The starting design was an antibody Fv, a pair of heavy and light variable domains, set against a eukaryotic peptidyl-tRNA hydrolase. All the structures here were predicted, and every binding outcome was computed from them rather than measured.

Target sequence: MAAPGACGSGRLVQYVVVRADLQETLAWPLGAVIAQACHAATAAVHLYYHDSSTRSYLSQLDSMHKVVLEAPDEATLVNLSKILKEENIDHKLWIEQPENIPTCIALKPYPKEDVHKHLKRLKLLK

Starting design: VH: QVQLVQSGAEVKKPGASVKVSCKAFGYTFTSHAIHWVRQAPGQGLEWVGWIKPRNGKTNYAQKFQGRVTMTRDTSISTAYMELSRLRSDDTAVYYCARPEDGPSGGGIWGQGTMVTVSS VL: DIQMTQSPSSVSASVGDRVTIACRASESVYRVLNWYQQRPGKAPQLLIYAASNLESGVPSRFSGSGSGTDFTLTINSLQPEDFATYYCQQGRTTPITFGGGTKLEIK

Here is the predicted structure of the unmutated complex.
Amino acid sequence: MAAPGACGSGRLVQYVVVRADLQETLAWPLGAVIAQACHAATAAVHLYYHDSSTRSYLSQLDSMHKVVLEAPDEATLVNLSKILKEENIDHKLWIEQPENIPTCIALKPYPKEDVHKHLKRLKLLK
Amino acid sequence: QVQLVQSGAEVKKPGASVKVSCKAFGYTFTSHAIHWVRQAPGQGLEWVGWIKPRNGKTNYAQKFQGRVTMTRDTSISTAYMELSRLRSDDTAVYYCARPEDGPSGGGIWGQGTMVTVSS
Amino acid sequence: DIQMTQSPSSVSASVGDRVTIACRASESVYRVLNWYQQRPGKAPQLLIYAASNLESGVPSRFSGSGSGTDFTLTINSLQPEDFATYYCQQGRTTPITFGGGTKLEIK
């Protein structure tokens, strides 16, 4: 039996969207911003662990692929989460504690073509 | 043992400039932003802005835009705040502050630098 | 800009009293709210971060509560060293803004 997830789909990618203003406007340390991406990505994988795409993604640990994008502010991030929910795209909006603020979105692993249209306006986080 | 030590008091005339220093001890200077906050005599606290020592990026409160310049010298772990075209209502104690491990608010404060602007 | 309103501006109390200080934000700051104590002639000192978390070394008689727009600082069983000015501060957005302060005086 061949490895799962190869047929008919592009390479699975986990998209992560981080608020750029955390570092640029609010002066968060780099480590704190990176932790947001780690939190969201871990939570999304756990939340959708039962899904075949997630199991396929995890079945090849040495070749997992993530793309980290930026949202310019809180409003953009929250609005993206609402759009993803309306389009039935599985994701986690991370609410950082103890501050209770939205910081990051991580999608379930998807083929790029399945989610690209919702993410194409966002820049890579640099 | 984390500490911020500021330069001494200054007396200036209206129209002059002042440059206050803030030297960091006991931590990696480039790891945290340095905020500047002032307090006029008998008044509350007012945020001036911040500088990120790693790359020199700044964010200033709109009230100070065009009059304040924040810089740093990473070789001596020192941040600076320069305020130009001084007015009498710029008379205040100027503090530098560094957040604790969280991203907002200052847990470590310098001792303050009194700047008096008088004719 | 997010306006921070403290009340009362001053309070007179005795050693052993319980004092409550209020802070209201003009829009939600979630839990991104700090409390500072400032003694005369001294720099402010952080007491409470993220609305309710005590900074290291702060006595347990201090507590904070609230989320969103309405916050309180409570001092149970006042001690002589607690007579100072207290400030709230939001960190959700720039400009960083402080409340106007509450001066706590001995009765």

Numbering runs sequentially along each chain, not by an antibody scheme. The heavy chain sat on a helix and its following loop, where heavy Trp50 lay against target Glu24, Thr25 and Ala27 and hydrogen-bonded to the Thr25 backbone. Heavy Lys52 bonded to the backbone of target Gln23, and heavy Pro103 rested on target Trp28.

The light chain covered the target's stretch from Pro98 to Pro102, using its Tyr30, Arg31, Val32 and Ala50. Light Arg92 formed a salt bridge with target Glu74, and light Thr94 touched target Thr25. Each variant was compared with the baseline, the best design up to that point.

Phenylalanine in place of light Tyr30 was predicted to weaken binding sharply. The tyrosine had hydrogen-bonded to target Glu74 and packed against it, Asn100, Ile101 and Pro102. Phenylalanine keeps the ring but lacks the hydroxyl, so a ring here may have needed that polar anchor. The variant could not be placed confidently on the target, leaving its contacts unknown.

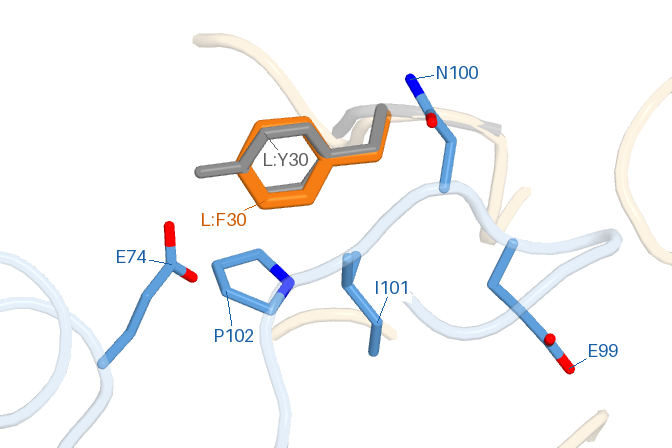
Phenylalanine (orange) in place of light Tyr30 (gray), with target Glu74 and Glu99 through Pro102 in blue. The close-ups each come from a single predicted structure, whose polar contacts are dashed; only those that persist from model to model count as bonds in the text.

A variant with lysine in place of heavy Arg54, threonine in place of light Tyr30 and alanine in place of light Arg31 was predicted to weaken binding greatly, and gave no reliable pose. Heavy Arg54 had only grazed target Gln23, whereas light Arg31 had bonded to the backbone of target Pro98 and Glu99. Shortening neighboring contact residues in the light chain is a plausible cause, though the changes cannot be separated.

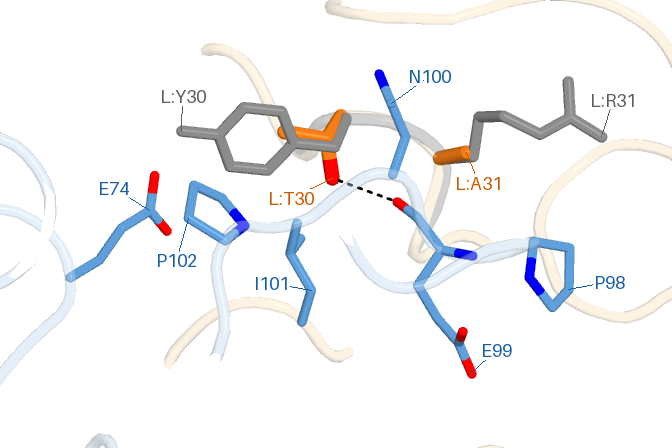
Threonine and alanine in place of light Tyr30 and Arg31, with target Glu74 and Pro98 through Pro102.

Leucine in place of heavy Gly106, in CDR-H3, was predicted to strengthen binding and entered the baseline. Neither residue made steady contact with the target, and light Arg31 lost its packing against target Pro98, so the contacts do not explain the gain. Replacing a flexible glycine may have steadied the loop.

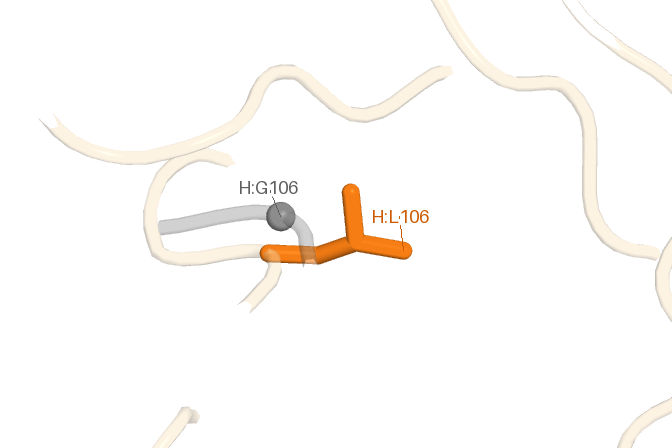
Leucine in place of heavy Gly106, with no target residue near enough to draw.

Putting glutamine in place of light Tyr49, tyrosine in place of light Arg92 and leucine in place of light Thr93 was predicted to weaken binding severely. No dependable arrangement of the complex emerged. Light Tyr49 and Thr93 had merely brushed target Pro98 and Leu26, respectively, so suspicion falls on losing the arginine's salt bridge to target Glu74, although that change was never tested alone.

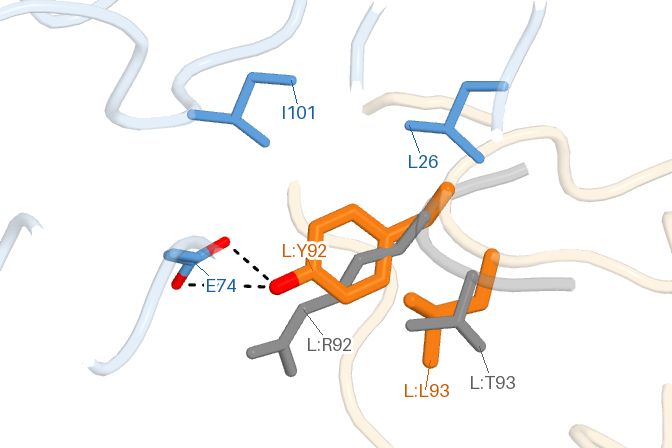
Tyrosine and leucine in place of light Arg92 and Thr93, with target Leu26, Glu74 and Ile101.

Methionine in place of light Val32 was predicted to weaken binding. It kept the valine's contact with target Glu99 and reached Ile101 too, but light Tyr30 came away from target Asn100. The larger side chain may have crowded its own loop, CDR-L1, at a cost the added contact did not repay.

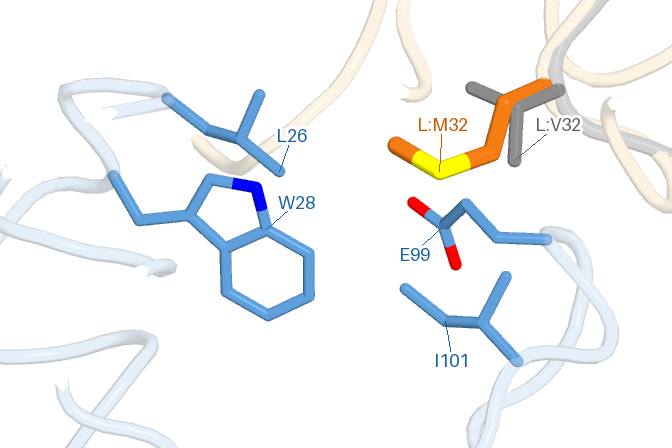
Methionine in place of light Val32, with target Leu26, Trp28, Glu99 and Ile101.

Arginine in place of heavy Gly102 was predicted to strengthen binding and was carried forward. Where the glycine had made no lasting contact, the arginine reached out of CDR-H3 to form salt bridges with target Glu96 and Glu99. A long, positively charged side chain suits such an acidic patch, which probably accounts for the gain.

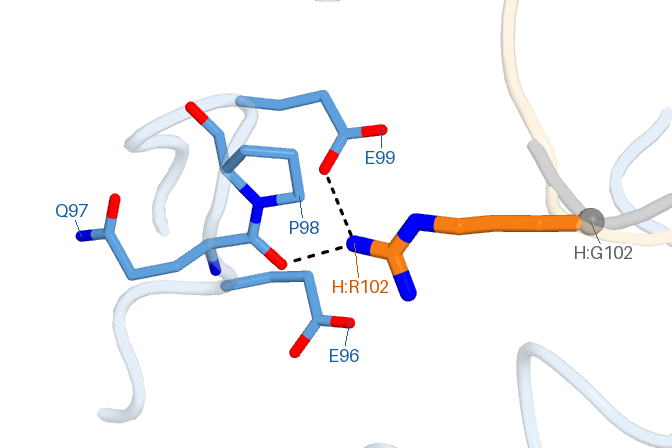
Arginine in place of heavy Gly102, with target Glu96, Gln97, Pro98 and Glu99.

With tryptophan in place of light Arg31, binding was predicted to weaken greatly, and the antibody's position became uncertain. The arginine had lain along target Glu99 and Asn100 while bonding to the backbone of Pro98 and Glu99. A rigid, uncharged ring system probably fit this polar, acidic turn less well than a flexible, positive side chain.

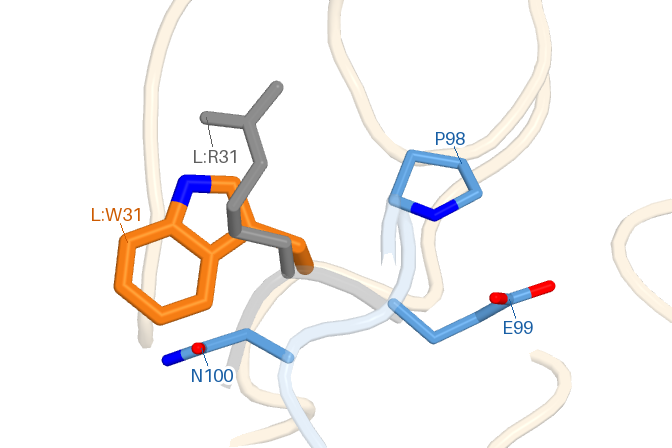
Tryptophan in place of light Arg31, with target Pro98, Glu99 and Asn100.

Methionine in place of light Thr94, in CDR-L3, left predicted binding about the same. It retained the contact with target Thr25 and added Leu26, while heavy Arg102 settled against target Pro98. Touching more of the target brought no clear benefit, and the threonine stayed.

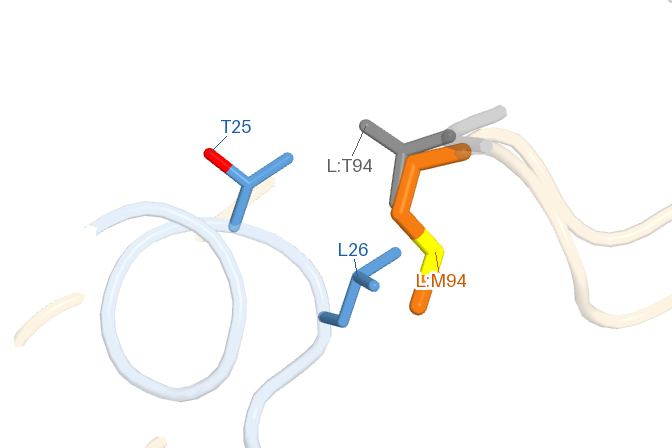
Methionine in place of light Thr94, with target Thr25 and Leu26.

Isoleucine in place of light Val29 made no appreciable difference to predicted binding and was not kept. Although the position lies in CDR-L1 beside contact residues, neither of these similar hydrophobic side chains engaged the target steadily.

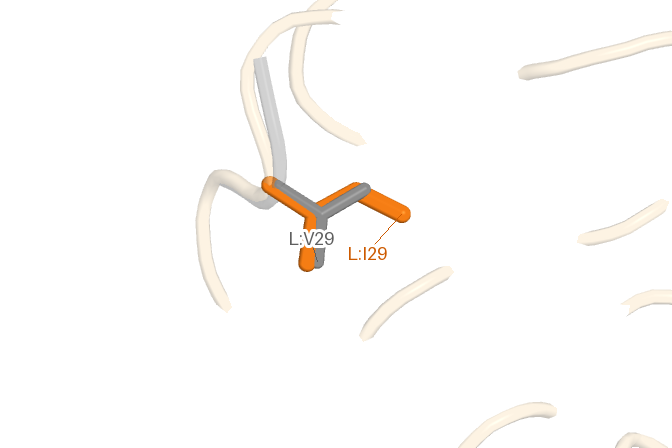
Isoleucine in place of light Val29, with no target residue within drawing range.

Together, aspartate in place of heavy Ser31, serine in place of heavy Gly105 and tryptophan in place of light Tyr49 were predicted to strengthen binding, and all joined the baseline. The tryptophan, a framework residue, packed against target Pro98, which the tyrosine had only skimmed. Heavy position 31 still just grazed target Pro29, heavy position 105 still had no steady partner, and heavy Lys52 gained a hydrogen bond to the backbone of target Trp28. Broad aromatic rings often sit well against proline, but no single change can take the credit.

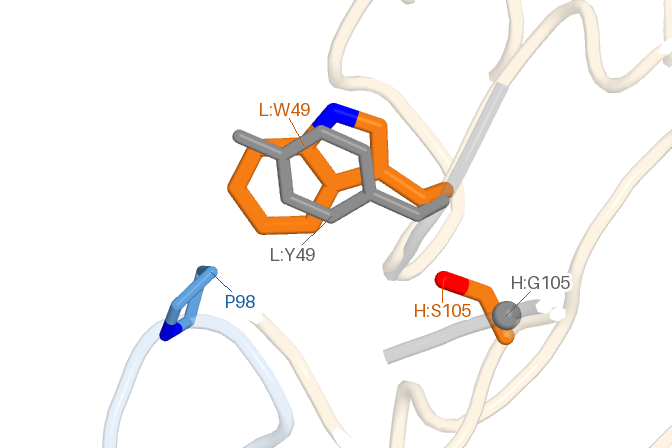
Tryptophan in place of light Tyr49 and serine in place of heavy Gly105, with target Pro98.

Isoleucine in place of light Val32 was predicted to weaken binding. Like methionine, it added target Ile101 to the existing contact with Glu99. That both larger residues fared worse suggests a tight space that valine already filled well.

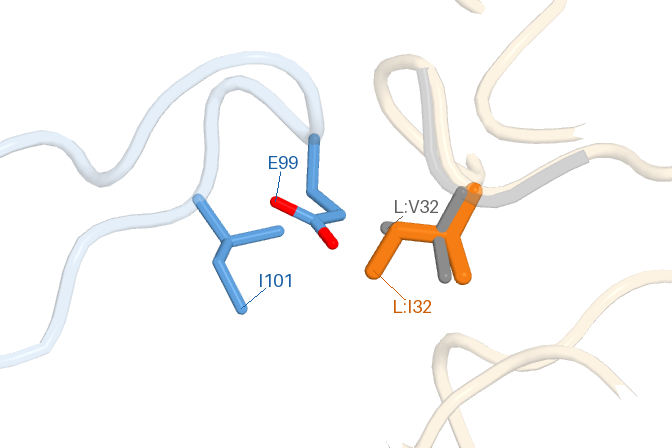
Isoleucine in place of light Val32, with target Glu99 and Ile101.

Methionine in place of light Thr94, tried on the newer baseline, again left predicted binding essentially unchanged. It extended the contact from target Thr25 to Leu26 as before, and this time heavy Lys57 came to rest on target Glu24. The baseline kept its threonine.

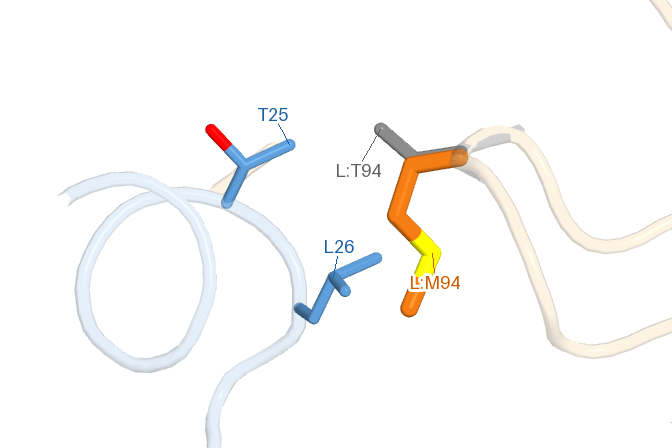
Methionine in place of light Thr94, beside target Thr25 and Leu26.

With glycine in place of heavy Glu100, predicted binding held roughly level, and the change was not adopted. Neither residue had a consistent partner on the target, which may be why removing a negative charge from CDR-H3 mattered so little.

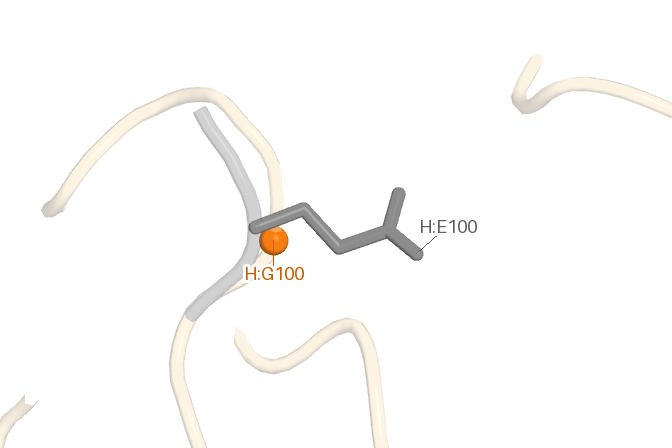
Glycine in place of heavy Glu100, with no target residue close enough to show.

A variant combining leucine in place of light Tyr30, tyrosine in place of light Trp49 and methionine in place of light Thr94 was predicted to strengthen binding and became the baseline. The leucine kept only target Ile101, giving up the hydrogen bond to Glu74 and the ring's wider packing. The restored light Tyr49 scarcely reached target Pro98, and the methionine covered target Thr25 and Leu26.

Elsewhere, heavy Asn59 gained a hydrogen bond to the backbone of target Thr25, light Val32 met target Ile101, and light Asn53 met target Pro98. Heavy Lys52 lost its contacts with target Ala27 and Trp28. The gain may reflect this resettling of the whole interface, since methionine alone had been neutral. In this combination, the hydrogen bond from light position 30 was evidently dispensable.

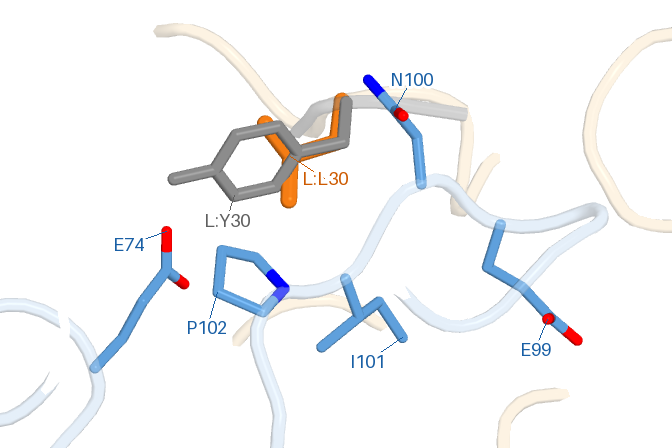
Leucine in place of light Tyr30, with target Glu74 and Glu99 through Pro102.

Leucine in place of heavy Ala33, in CDR-H1, was predicted to weaken binding sharply. It pressed against target Ala27, which the alanine had hardly reached, and heavy Lys52 picked up the same residue. However, heavy Trp50 lost target Glu24, and heavy Asn59 lost its bond to target Thr25. The added bulk may have wedged the heavy chain away from the helix.

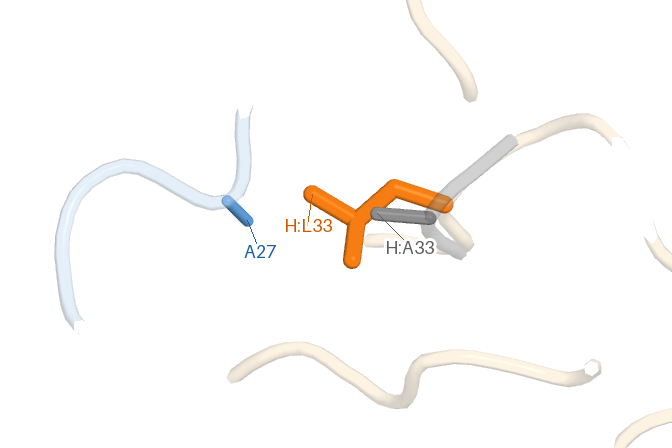
Leucine in place of heavy Ala33, with target Ala27.

Glutamine in place of light Asn53, in CDR-L2, had little effect on predicted binding and was left out. Both amide side chains lay against target Pro98, so the extra length seemed tolerated. A new contact between light Leu30 and target Asn100 brought no evident advantage.

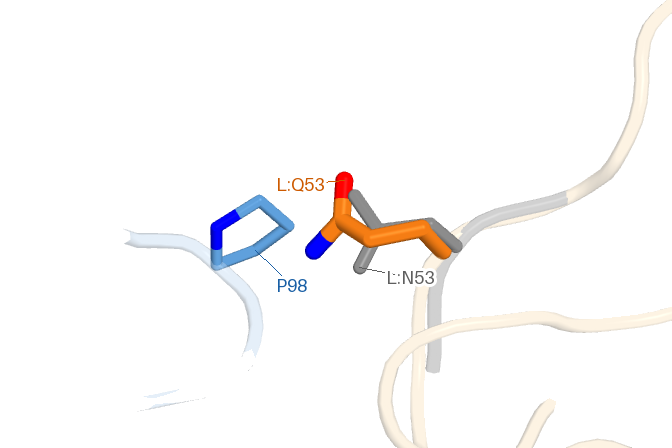
Glutamine in place of light Asn53, with target Pro98.

Arginine in place of heavy Ser104, tyrosine in place of light Leu30 and histidine in place of light Ala50 were together predicted to weaken binding greatly, leaving no trustworthy model of the complex. The serine had brushed target Glu99, the leucine had touched target Ile101, and the alanine had sat against target Pro98 and Glu99. Earlier baselines had accommodated the tyrosine, so crowding by histidine or arginine seems the likelier cause, though neither was isolated.

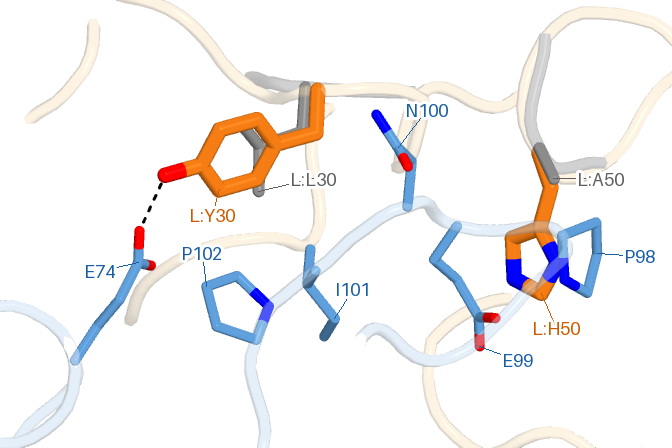
Tyrosine and histidine in place of light Leu30 and Ala50, with target Glu74 and Pro98 through Pro102.

The best design overall carried heavy Asp31, Arg102, Ser105 and Leu106 with light Leu30 and Met94, while light position 49 had returned to tyrosine. Relative to the start, these changes were predicted to strengthen binding greatly, and the interface was modelled with confidence.

Final design: VH: QVQLVQSGAEVKKPGASVKVSCKAFGYTFTDHAIHWVRQAPGQGLEWVGWIKPRNGKTNYAQKFQGRVTMTRDTSISTAYMELSRLRSDDTAVYYCARPEDRPSSLGIWGQGTMVTVSS VL: DIQMTQSPSSVSASVGDRVTIACRASESVLRVLNWYQQRPGKAPQLLIYAASNLESGVPSRFSGSGSGTDFTLTINSLQPEDFATYYCQQGRTMPITFGGGTKLEIK

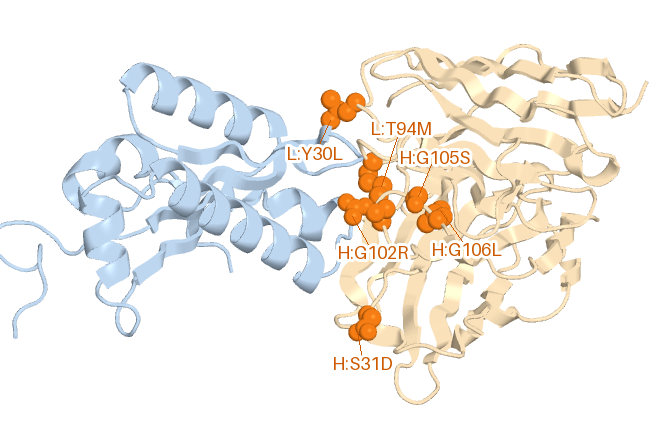
The whole final complex, with the target in pale blue, the antibody in pale orange and side chains that differ from the start as orange spheres.

For this target, the predictions favored positive side chains facing its glutamates: heavy Arg102 at target Glu96 and Glu99, light Arg92 at target Glu74, and light Arg31 along the target's Pro98 to Asn100. Of these, heavy Arg102 and light Arg31 had the support of single changes. On the helix around target Thr25, the favored design combined aromatic packing from heavy Trp50 with hydrogen bonds to the target backbone from heavy Trp50, Lys52 and Asn59. Leucine was preferred to glycine at heavy position 106 despite making no steady contact, while the hydrophobic light Leu30 and Met94 were favored only as part of a combination.

The predictions argued against extra bulk at light Val32 and heavy Ala33, and more tentatively at light Ala50. They also disfavored tryptophan at light position 31 and, in the starting design, phenylalanine at light position 30. Where the antibody already lay close to the target, they favored keeping side chains small, even when a larger one could touch more.